# Fitting a minibinder to the strand edge of a DUF5615 protein

How do you hold a surface that asks for several kinds of chemistry at once? Our target, a DUF5615 domain-containing protein from Bryobacterales, offered an exposed strand edge with backbone groups to pair, tryptophans to cover, and a nearby helix mixing small nonpolar side chains with a positive charge. All structures and binding effects here were computed, not measured.

The target sequence: MRIRFQADADLDPDIGRGILRREPAIDWRPAKGFIADATPDPEVLRFAADNGRVLVSGDVSTIPRHFAAFIATRTSPGVILIPSRATVGYVIEKLLLTWLSWIAEDIENQIWWLPG

The starting 93-residue minibinder: LKKTAKKLIRKFEEYYEEYGGDSFDEFEAEVEDLTLKIKLEEDGNFTKVTVELTSSENGKRVKVTVMFSDDTDDDEILDFIAELAEQLLEILQ

Modelled complex:
Amino acid sequence: MRIRFQADADLDPDIGRGILRREPAIDWRPAKGFIADATPDPEVLRFAADNGRVLVSGDVSTIPRHFAAFIATRTSPGVILIPSRATVGYVIEKLLLTWLSWIAEDIENQIWWLPG
Amino acid sequence: LKKTAKKLIRKFEEYYEEYGGDSFDEFEAEVEDLTLKIKLEEDGNFTKVTVELTSSENGKRVKVTVMFSDDTDDDEILDFIAELAEQLLEILQ
Repeated sequence: MRIRFQADADLDPDIGRGILRREPAIDWRPAKGFIADATPDPEVLRFAADNGRVLVSGDVSTIPRHFAAFIATRTSPGVILIPSRATVGYVIEKLLLTWLSWIAEDIENQIWWLPG
Repeated sequence: LKKTAKKLIRKFEEYYEEYGGDSFDEFEAEVEDLTLKIKLEEDGNFTKVTVELTSSENGKRVKVTVMFSDDTDDDEILDFIAELAEQLLEILQ
């Protein structure tokens, strides 16, 4: 099964736009209309899991501990963390490679540190 | 608890500088009531790092796996794992 993505509110919207321009078949859900800016991390993780989506977030300083607490009690589709130093173009390329190379099982209950 | 955690993280950093990045590695250290386990598995294009903290005092355990691509510098892996271990301590209290 192909990975389905959920952008966190803090993620640059140009990432999703660029991904969909390159590969329209990717199931990418933007934060706008789905996740408000002030939504607490546990609620964001719950929302992504309820919808069967991997969360893509730039919140490298807090998501890991909330994720660890979350997966102690329920399954998460996984999280992709984007450090602030990563450029939009680099993130798009790595996410495209991830979607092409991985299935949902590969990232379930795990953190993917992108760009590394 | 925080000083104990820094000791554990320092022990891992020393281990990783000596053995990390080349092969399948396991690290385990215990200071007082805290046990830190870190397992590295390399699979072609990726390194999986599993970090587990256990407290014998309250029986709490936290575990998470992080995936890194093979183009990730060893220093970046080490820095992220050290930060992750500090974050996981907040769960153990």

The binder's fourth strand paired with the target backbone at I111 and W113, while its second helix lay against the target helix carrying P64, R65, A68 and A69. Each variant was built on the baseline, the best design up to that point. Every replacement I name is in the binder.

## The helix face

The first variant was T65E/F80W. Binder T65 had rested against target Q110, and binder F80 against target L81 and W113. The predicted hold on the target was looser. The glutamate hydrogen-bonded to Q110, while the tryptophan kept W113 but exchanged L81 for target P64. Binder V64 also lost target F67, so the larger ring may have unsettled the fit.

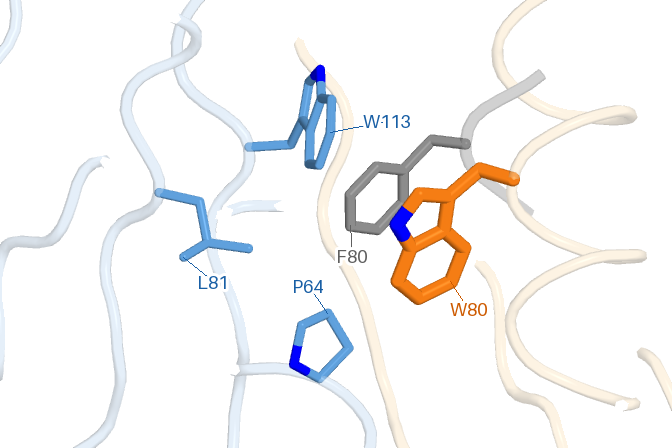
F80W beside target P64, L81 and W113, with the old side chain gray, the new one orange and target residues blue. Each close-up shows one of several predicted models, with close polar atoms joined by dashes; the text counts only contacts that most of the models share.

Next came F80L/Q87S, changing that phenylalanine and a glutamine that touched target P64 and R65 and hydrogen-bonded to the backbone of target V60, S61 and R65. Placed in the baseline, the pair shifted predicted binding unfavorably. The leucine also traded L81 for P64, and the serine merely touched R65, probably too short to reach those backbone groups.

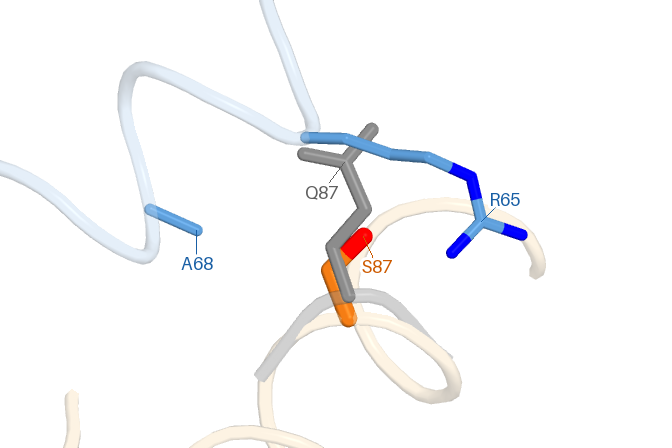
Q87S near target R65 and A68, with the old binder laid onto the new pose.

Q87V/I91V replaced the same glutamine along with binder I91, which lay against target R65, A68 and A69. According to the structural model, binding decreased. Valine 87 still touched R65, but its side chain could make no hydrogen bonds, and valine 91 reached only the alanines. Either shortening could have been responsible.

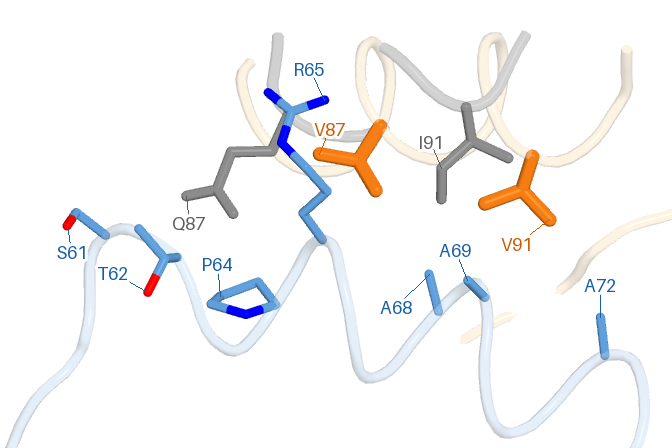
Q87V and I91V facing target S61, P64, R65, A68 and A69.

## Along the paired strand

In V49A/F68Y/E90I, binder V49 had no lasting target contact, F68 leaned on target W113, and E90 formed a salt bridge with target R65. The binder carrying these was predicted to outperform the baseline, and took its place. Alanine 49 stayed clear of the target, the tyrosine kept W113, and the isoleucine lay against R65. The contacts did not explain the gain, but it came despite losing both that salt bridge and the one from binder D71 to target K94.

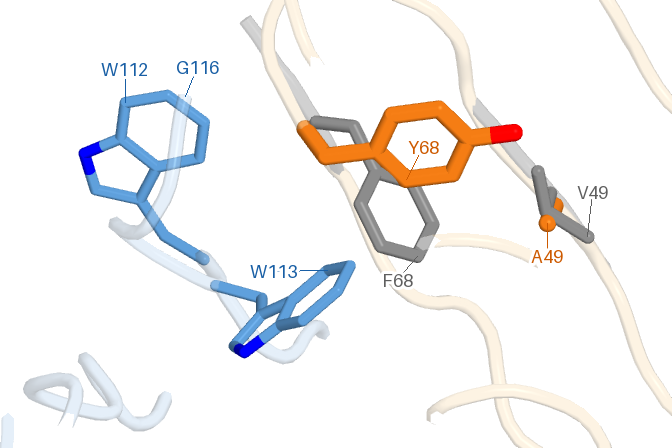
F68Y and V49A, with target W112, W113 and G116.

Binding was then evaluated for M67N/S69P. Binder M67 had touched target W102 and W112 and made backbone pairs with I111 and W113, while binder S69 only grazed target G116. The pair helped predicted binding and joined the baseline. The asparagine preserved the pairing and the W112 contact, adding hydrogen bonds to target Q110 and the I111 backbone. The proline settled against target L114 and P115, and binder D43 and F46 gained target W102 and L114, respectively. Added polar bonds and nonpolar cover plausibly both contributed.

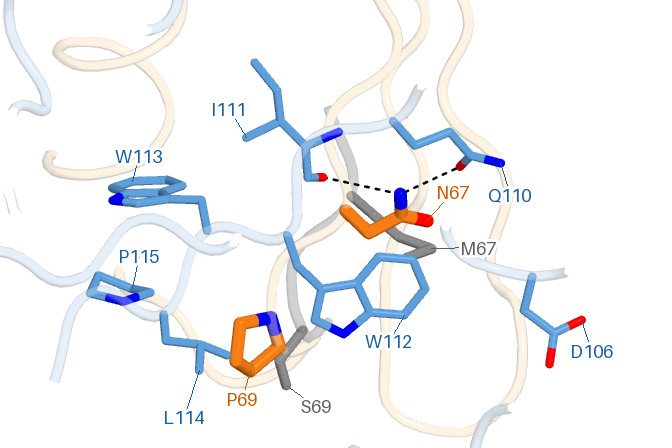
M67N and S69P along the target stretch from Q110 to P115.

F46M/V66A/F80V altered the binder residues covering target W112 and L114, I111, and L81 and W113, respectively. The predicted outcome was a large loss of binding. The binder could not be placed reliably, so I had no new contacts to interpret. Removing so much nonpolar bulk may have undermined the interface or the binder's own core.

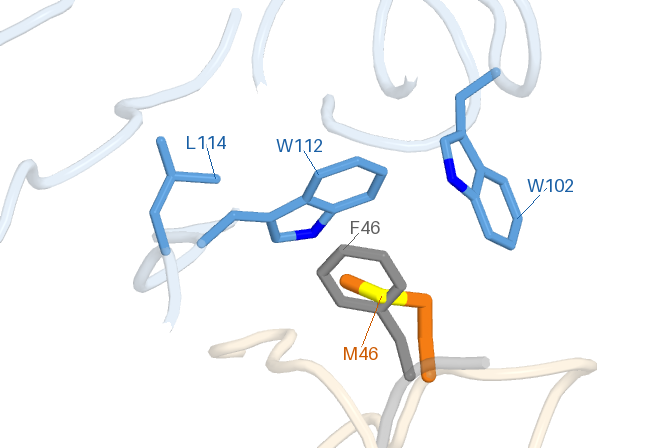
F46M, with target W102, W112 and L114.

The next change was D43V/Y68F/L88V. Binder D43 had touched target W102, Y68 had touched W113, and L88 had brushed target A68. The modelled hold was much looser. Valine 43 left W102, while the other two kept their contacts. Binder F46 and P69 both lost target L114, and binder T72 lost W113. That end of the interface seemed to have loosened, though I could not single out the tyrosine's missing hydroxyl.

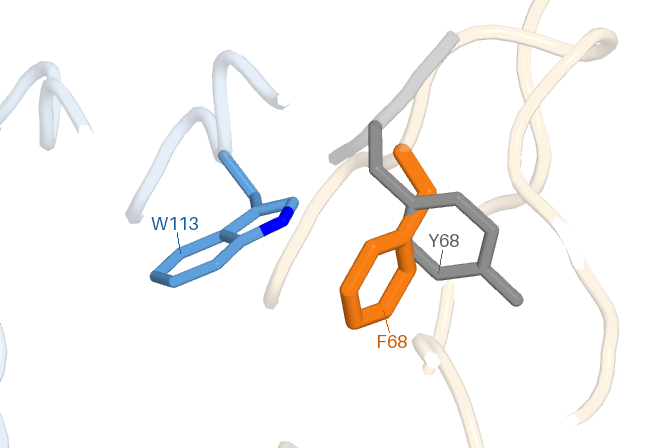
Y68F beside target W113.

In K63V/P69A/Q87R, binder K63 had skimmed target I71, P69 had covered target L114 and P115, and Q87 had bonded to the backbone of target S61 and R65. Introduced into the baseline, these shifted predicted binding sharply downward. Position 63 remained marginal, the alanine made no lasting contact, and the arginine held only S61. Losing the proline's cover and bringing a positive charge near R65 were both plausible costs.

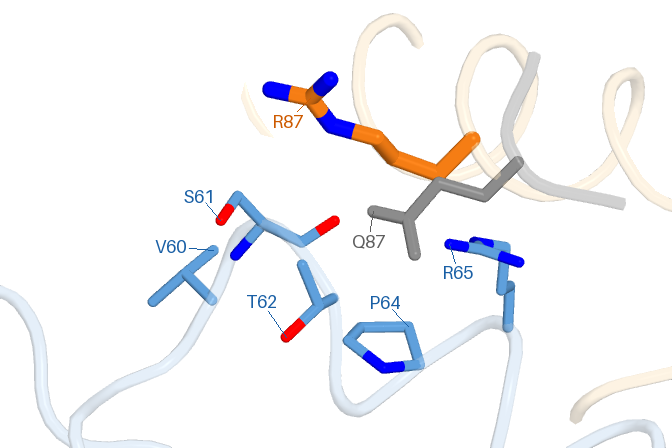
Q87R near target V60, S61, P64 and R65.

## The nonpolar surface between strand and helix

V64T/F80Y added hydroxyls where binder V64 touched target F67 and I111, and binder F80 touched target L81 and W113. In the structural model, binding decreased greatly. The threonine retained only I111, the tyrosine only W113, and binder Q87 lost its bond to the target R65 backbone. Hydroxyls are costly to bury without partners, which may have mattered here.

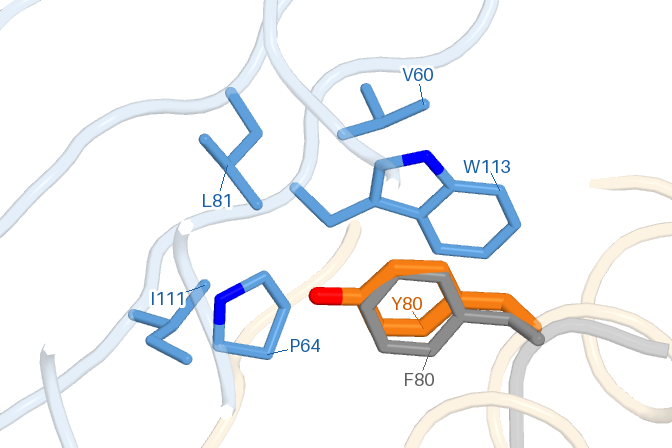
F80Y among target V60, P64, L81, I111 and W113.

V66A/P69D changed the binder valine on target I111 and the proline on target L114 and P115. This binder was predicted to fall far short of the baseline. The alanine still touched I111, and the aspartate kept P115 and formed a salt bridge with target K94. Both position 69 and binder F46 lost L114, however, suggesting that a new charge pair could not repay the reduced nonpolar packing.

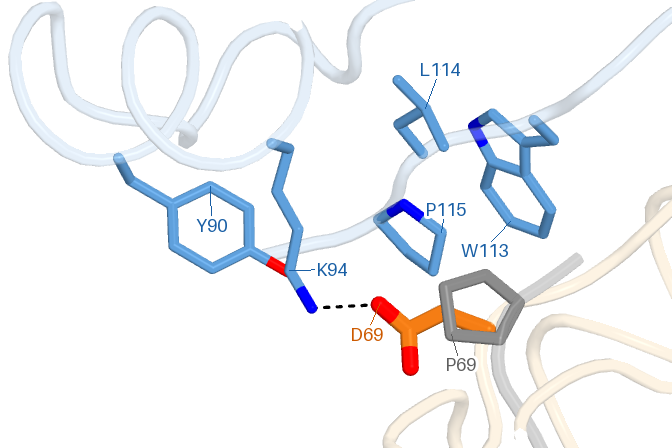
P69D, with target Y90, K94, L114 and P115.

We then come to F80W/Q87F, which replaced the binder ring on target L81 and W113 and the glutamine bonded to the target backbone at S61 and R65. When evaluated, the pair hurt predicted binding badly. No trustworthy placement of the binder emerged. Crowding and the removal of the glutamine's amide were reasonable suspects, but remained guesses.

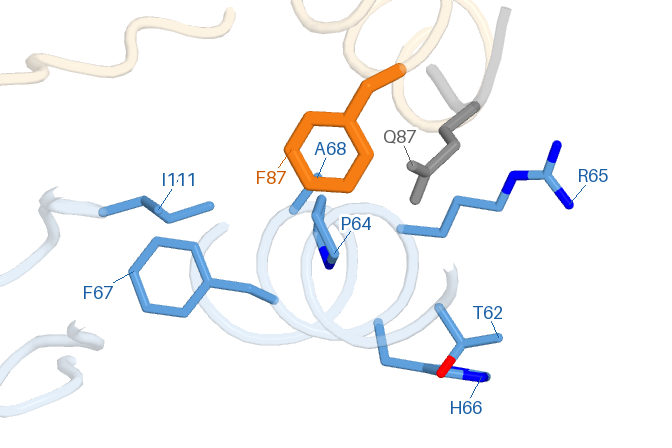
Q87F, with target T62, P64, R65, F67 and A68.

In V66Y/E83L, binder V66 had rested on target I111, and E83 had scarcely reached target S61. The computed outcome was a large loss of binding. The tyrosine kept I111 and the leucine settled against S61, but binder N67 lost its side-chain bond to the I111 backbone, and binder Y68 lost target W113. The bulky ring may have displaced its neighbors along the strand.

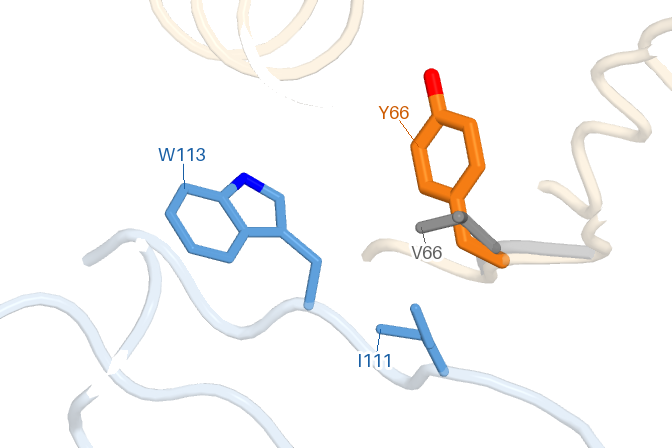
V66Y beside target I111 and W113.

## Around the target's arginines

E76D/I91L changed a binder glutamate salt-bridged to target R85 and the isoleucine on target R65, A68 and A69. The predicted hold was tighter, and this became the baseline. Both new residues kept the same partners, so the contacts offered no explanation. Leucine generally suits a helix better than isoleucine does, and the shorter aspartate may have held its bridge with less flexibility, but neither was tried alone.

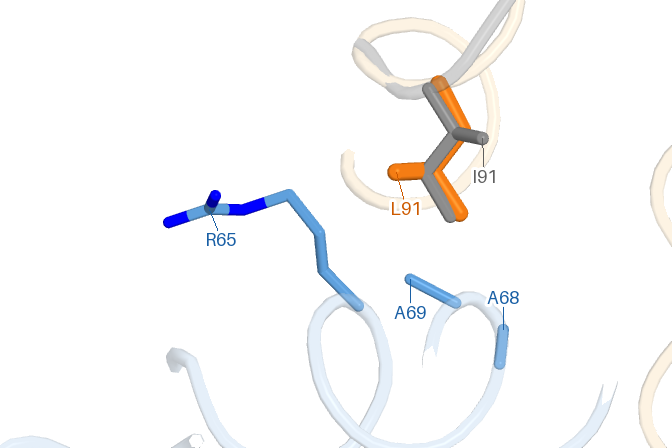
I91L against target R65, A68 and A69.

In V62L/K63L/F80L, binder V62 and K63 had only brushed target A68 and I71, respectively, while F80 touched target L81 and W113. In the baseline, these moved predicted binding unfavorably. Leucine 62 made no lasting contact, leucine 63 remained marginal, and leucine 80 lost L81. Binder L91 also let go of target R65. The phenylalanine's shape may have mattered, since no replacement with an interpretable pose had kept L81.

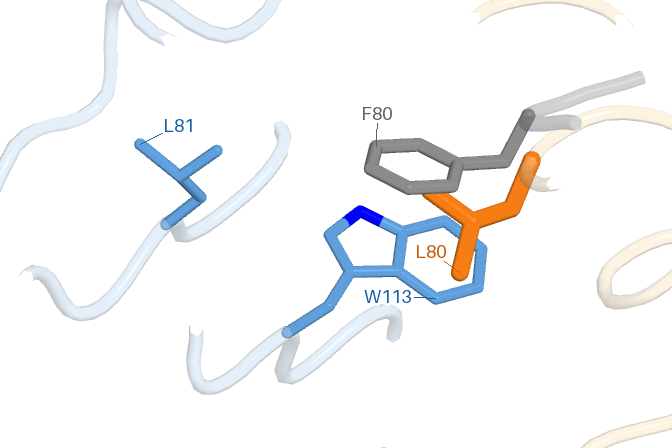
F80L, with target L81 and W113.

F46K/Q87E replaced the binder ring on target W112 and L114 and the glutamine bonded to the backbone of target V60, S61 and R65. The structural model left binding essentially unaffected, so the baseline stayed. The lysine lay against target W102 and W112, a reasonable setting for a cation with a long carbon chain. The glutamate exchanged the backbone bonds for a salt bridge with R65, perhaps an even trade.

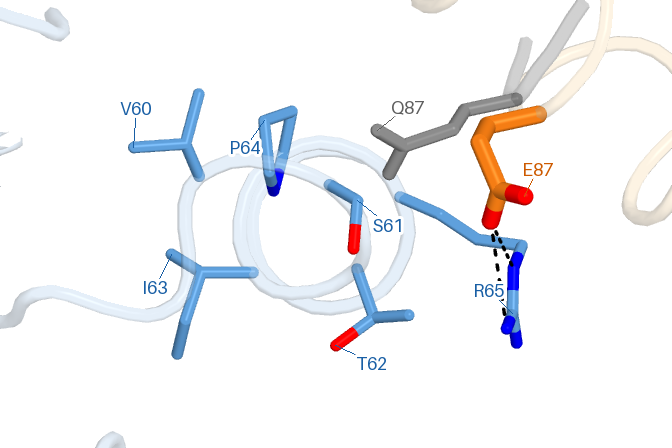
Q87E near target V60, S61, P64 and R65.

K11E/Q87E combined the same glutamine replacement with one in the binder's first helix, where K11 had no lasting target contact. This binder roughly matched the baseline in predicted binding and was not kept. Position 11 stayed clear of the target, and the glutamate at 87 touched and salt-bridged target R65, again apparently offsetting the lost backbone bonds.

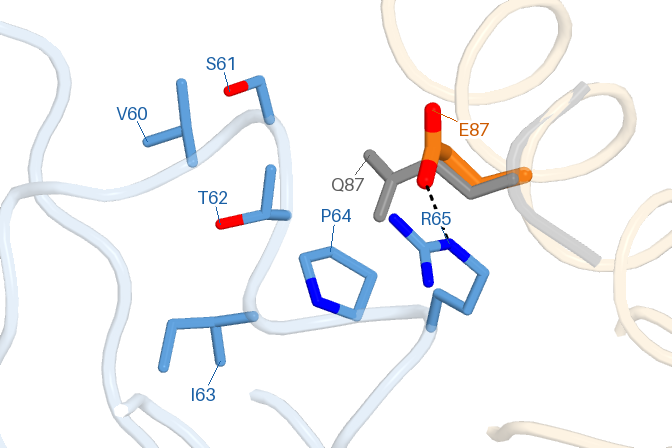
Q87E, from the K11E/Q87E variant, with target S61, P64 and R65.

Binding was also evaluated for G20P/Q87E, pairing that replacement of the backbone-bonding glutamine with one at a binder loop glycine that made no steady target contact. It neither helped nor hurt predicted binding appreciably, and the baseline stood. The proline stayed off the target, and the bridge to target R65 reappeared. Seeing this with different companions suggested that Q87E itself was close to neutral.

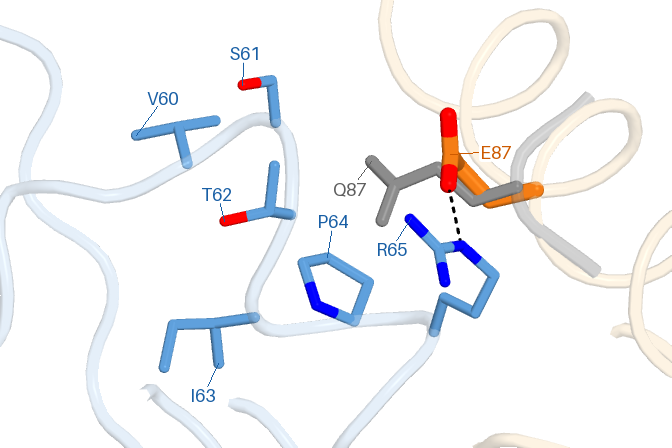
Q87E, from the G20P/Q87E variant, with target S61, P64 and R65.

## The whole interface

The best design carried V49A/M67N/F68Y/S69P/E76D/E90I/I91L. It was predicted to bind far better than the start, with a confidently modelled interface.

Its sequence: LKKTAKKLIRKFEEYYEEYGGDSFDEFEAEVEDLTLKIKLEEDGNFTKATVELTSSENGKRVKVTVNYPDDTDDDDILDFIAELAEQLLILLQ

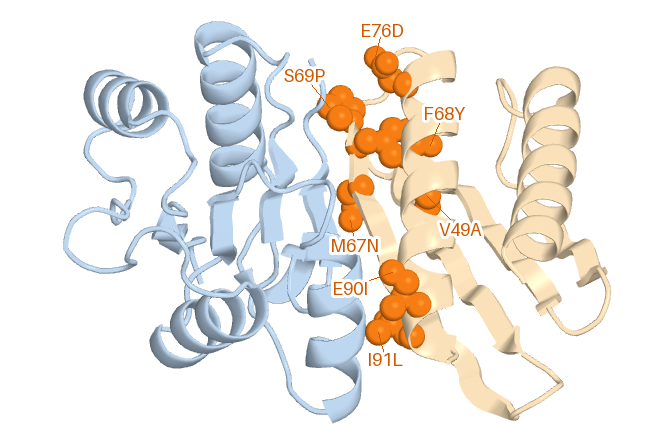
The final complex, with the target pale blue, the binder pale orange and side chains that differ from the start as orange spheres.

So what did this target want? Because replacements came in groups, the advice for single positions was inferred. The predictions favored backbone pairing from binder positions 65 and 67 to target I111 and W113, with asparagine at 67 adding side-chain hydrogen bonds. They favored compact nonpolar valines at binder 64 and 66, tyrosine at 68 on target W113, proline at 69 by target L114, and phenylalanine at 80 spanning target L81 and W113. Binder 46 covered target W112 with phenylalanine, although lysine was tolerated alongside Q87E.

On the helix side, they favored glutamine or glutamate at binder 87, bonding to the target backbone or to target R65, with nonpolar isoleucine at 90 and leucine at 91. Aspartates at binder 71 and 76 met target K94 and R85 in the final model.

The predictions argued against resizing binder 66 or 80, adding hydroxyls at 64 and 80, giving up the proline at 69, or placing a short, aromatic or positive side chain at 87.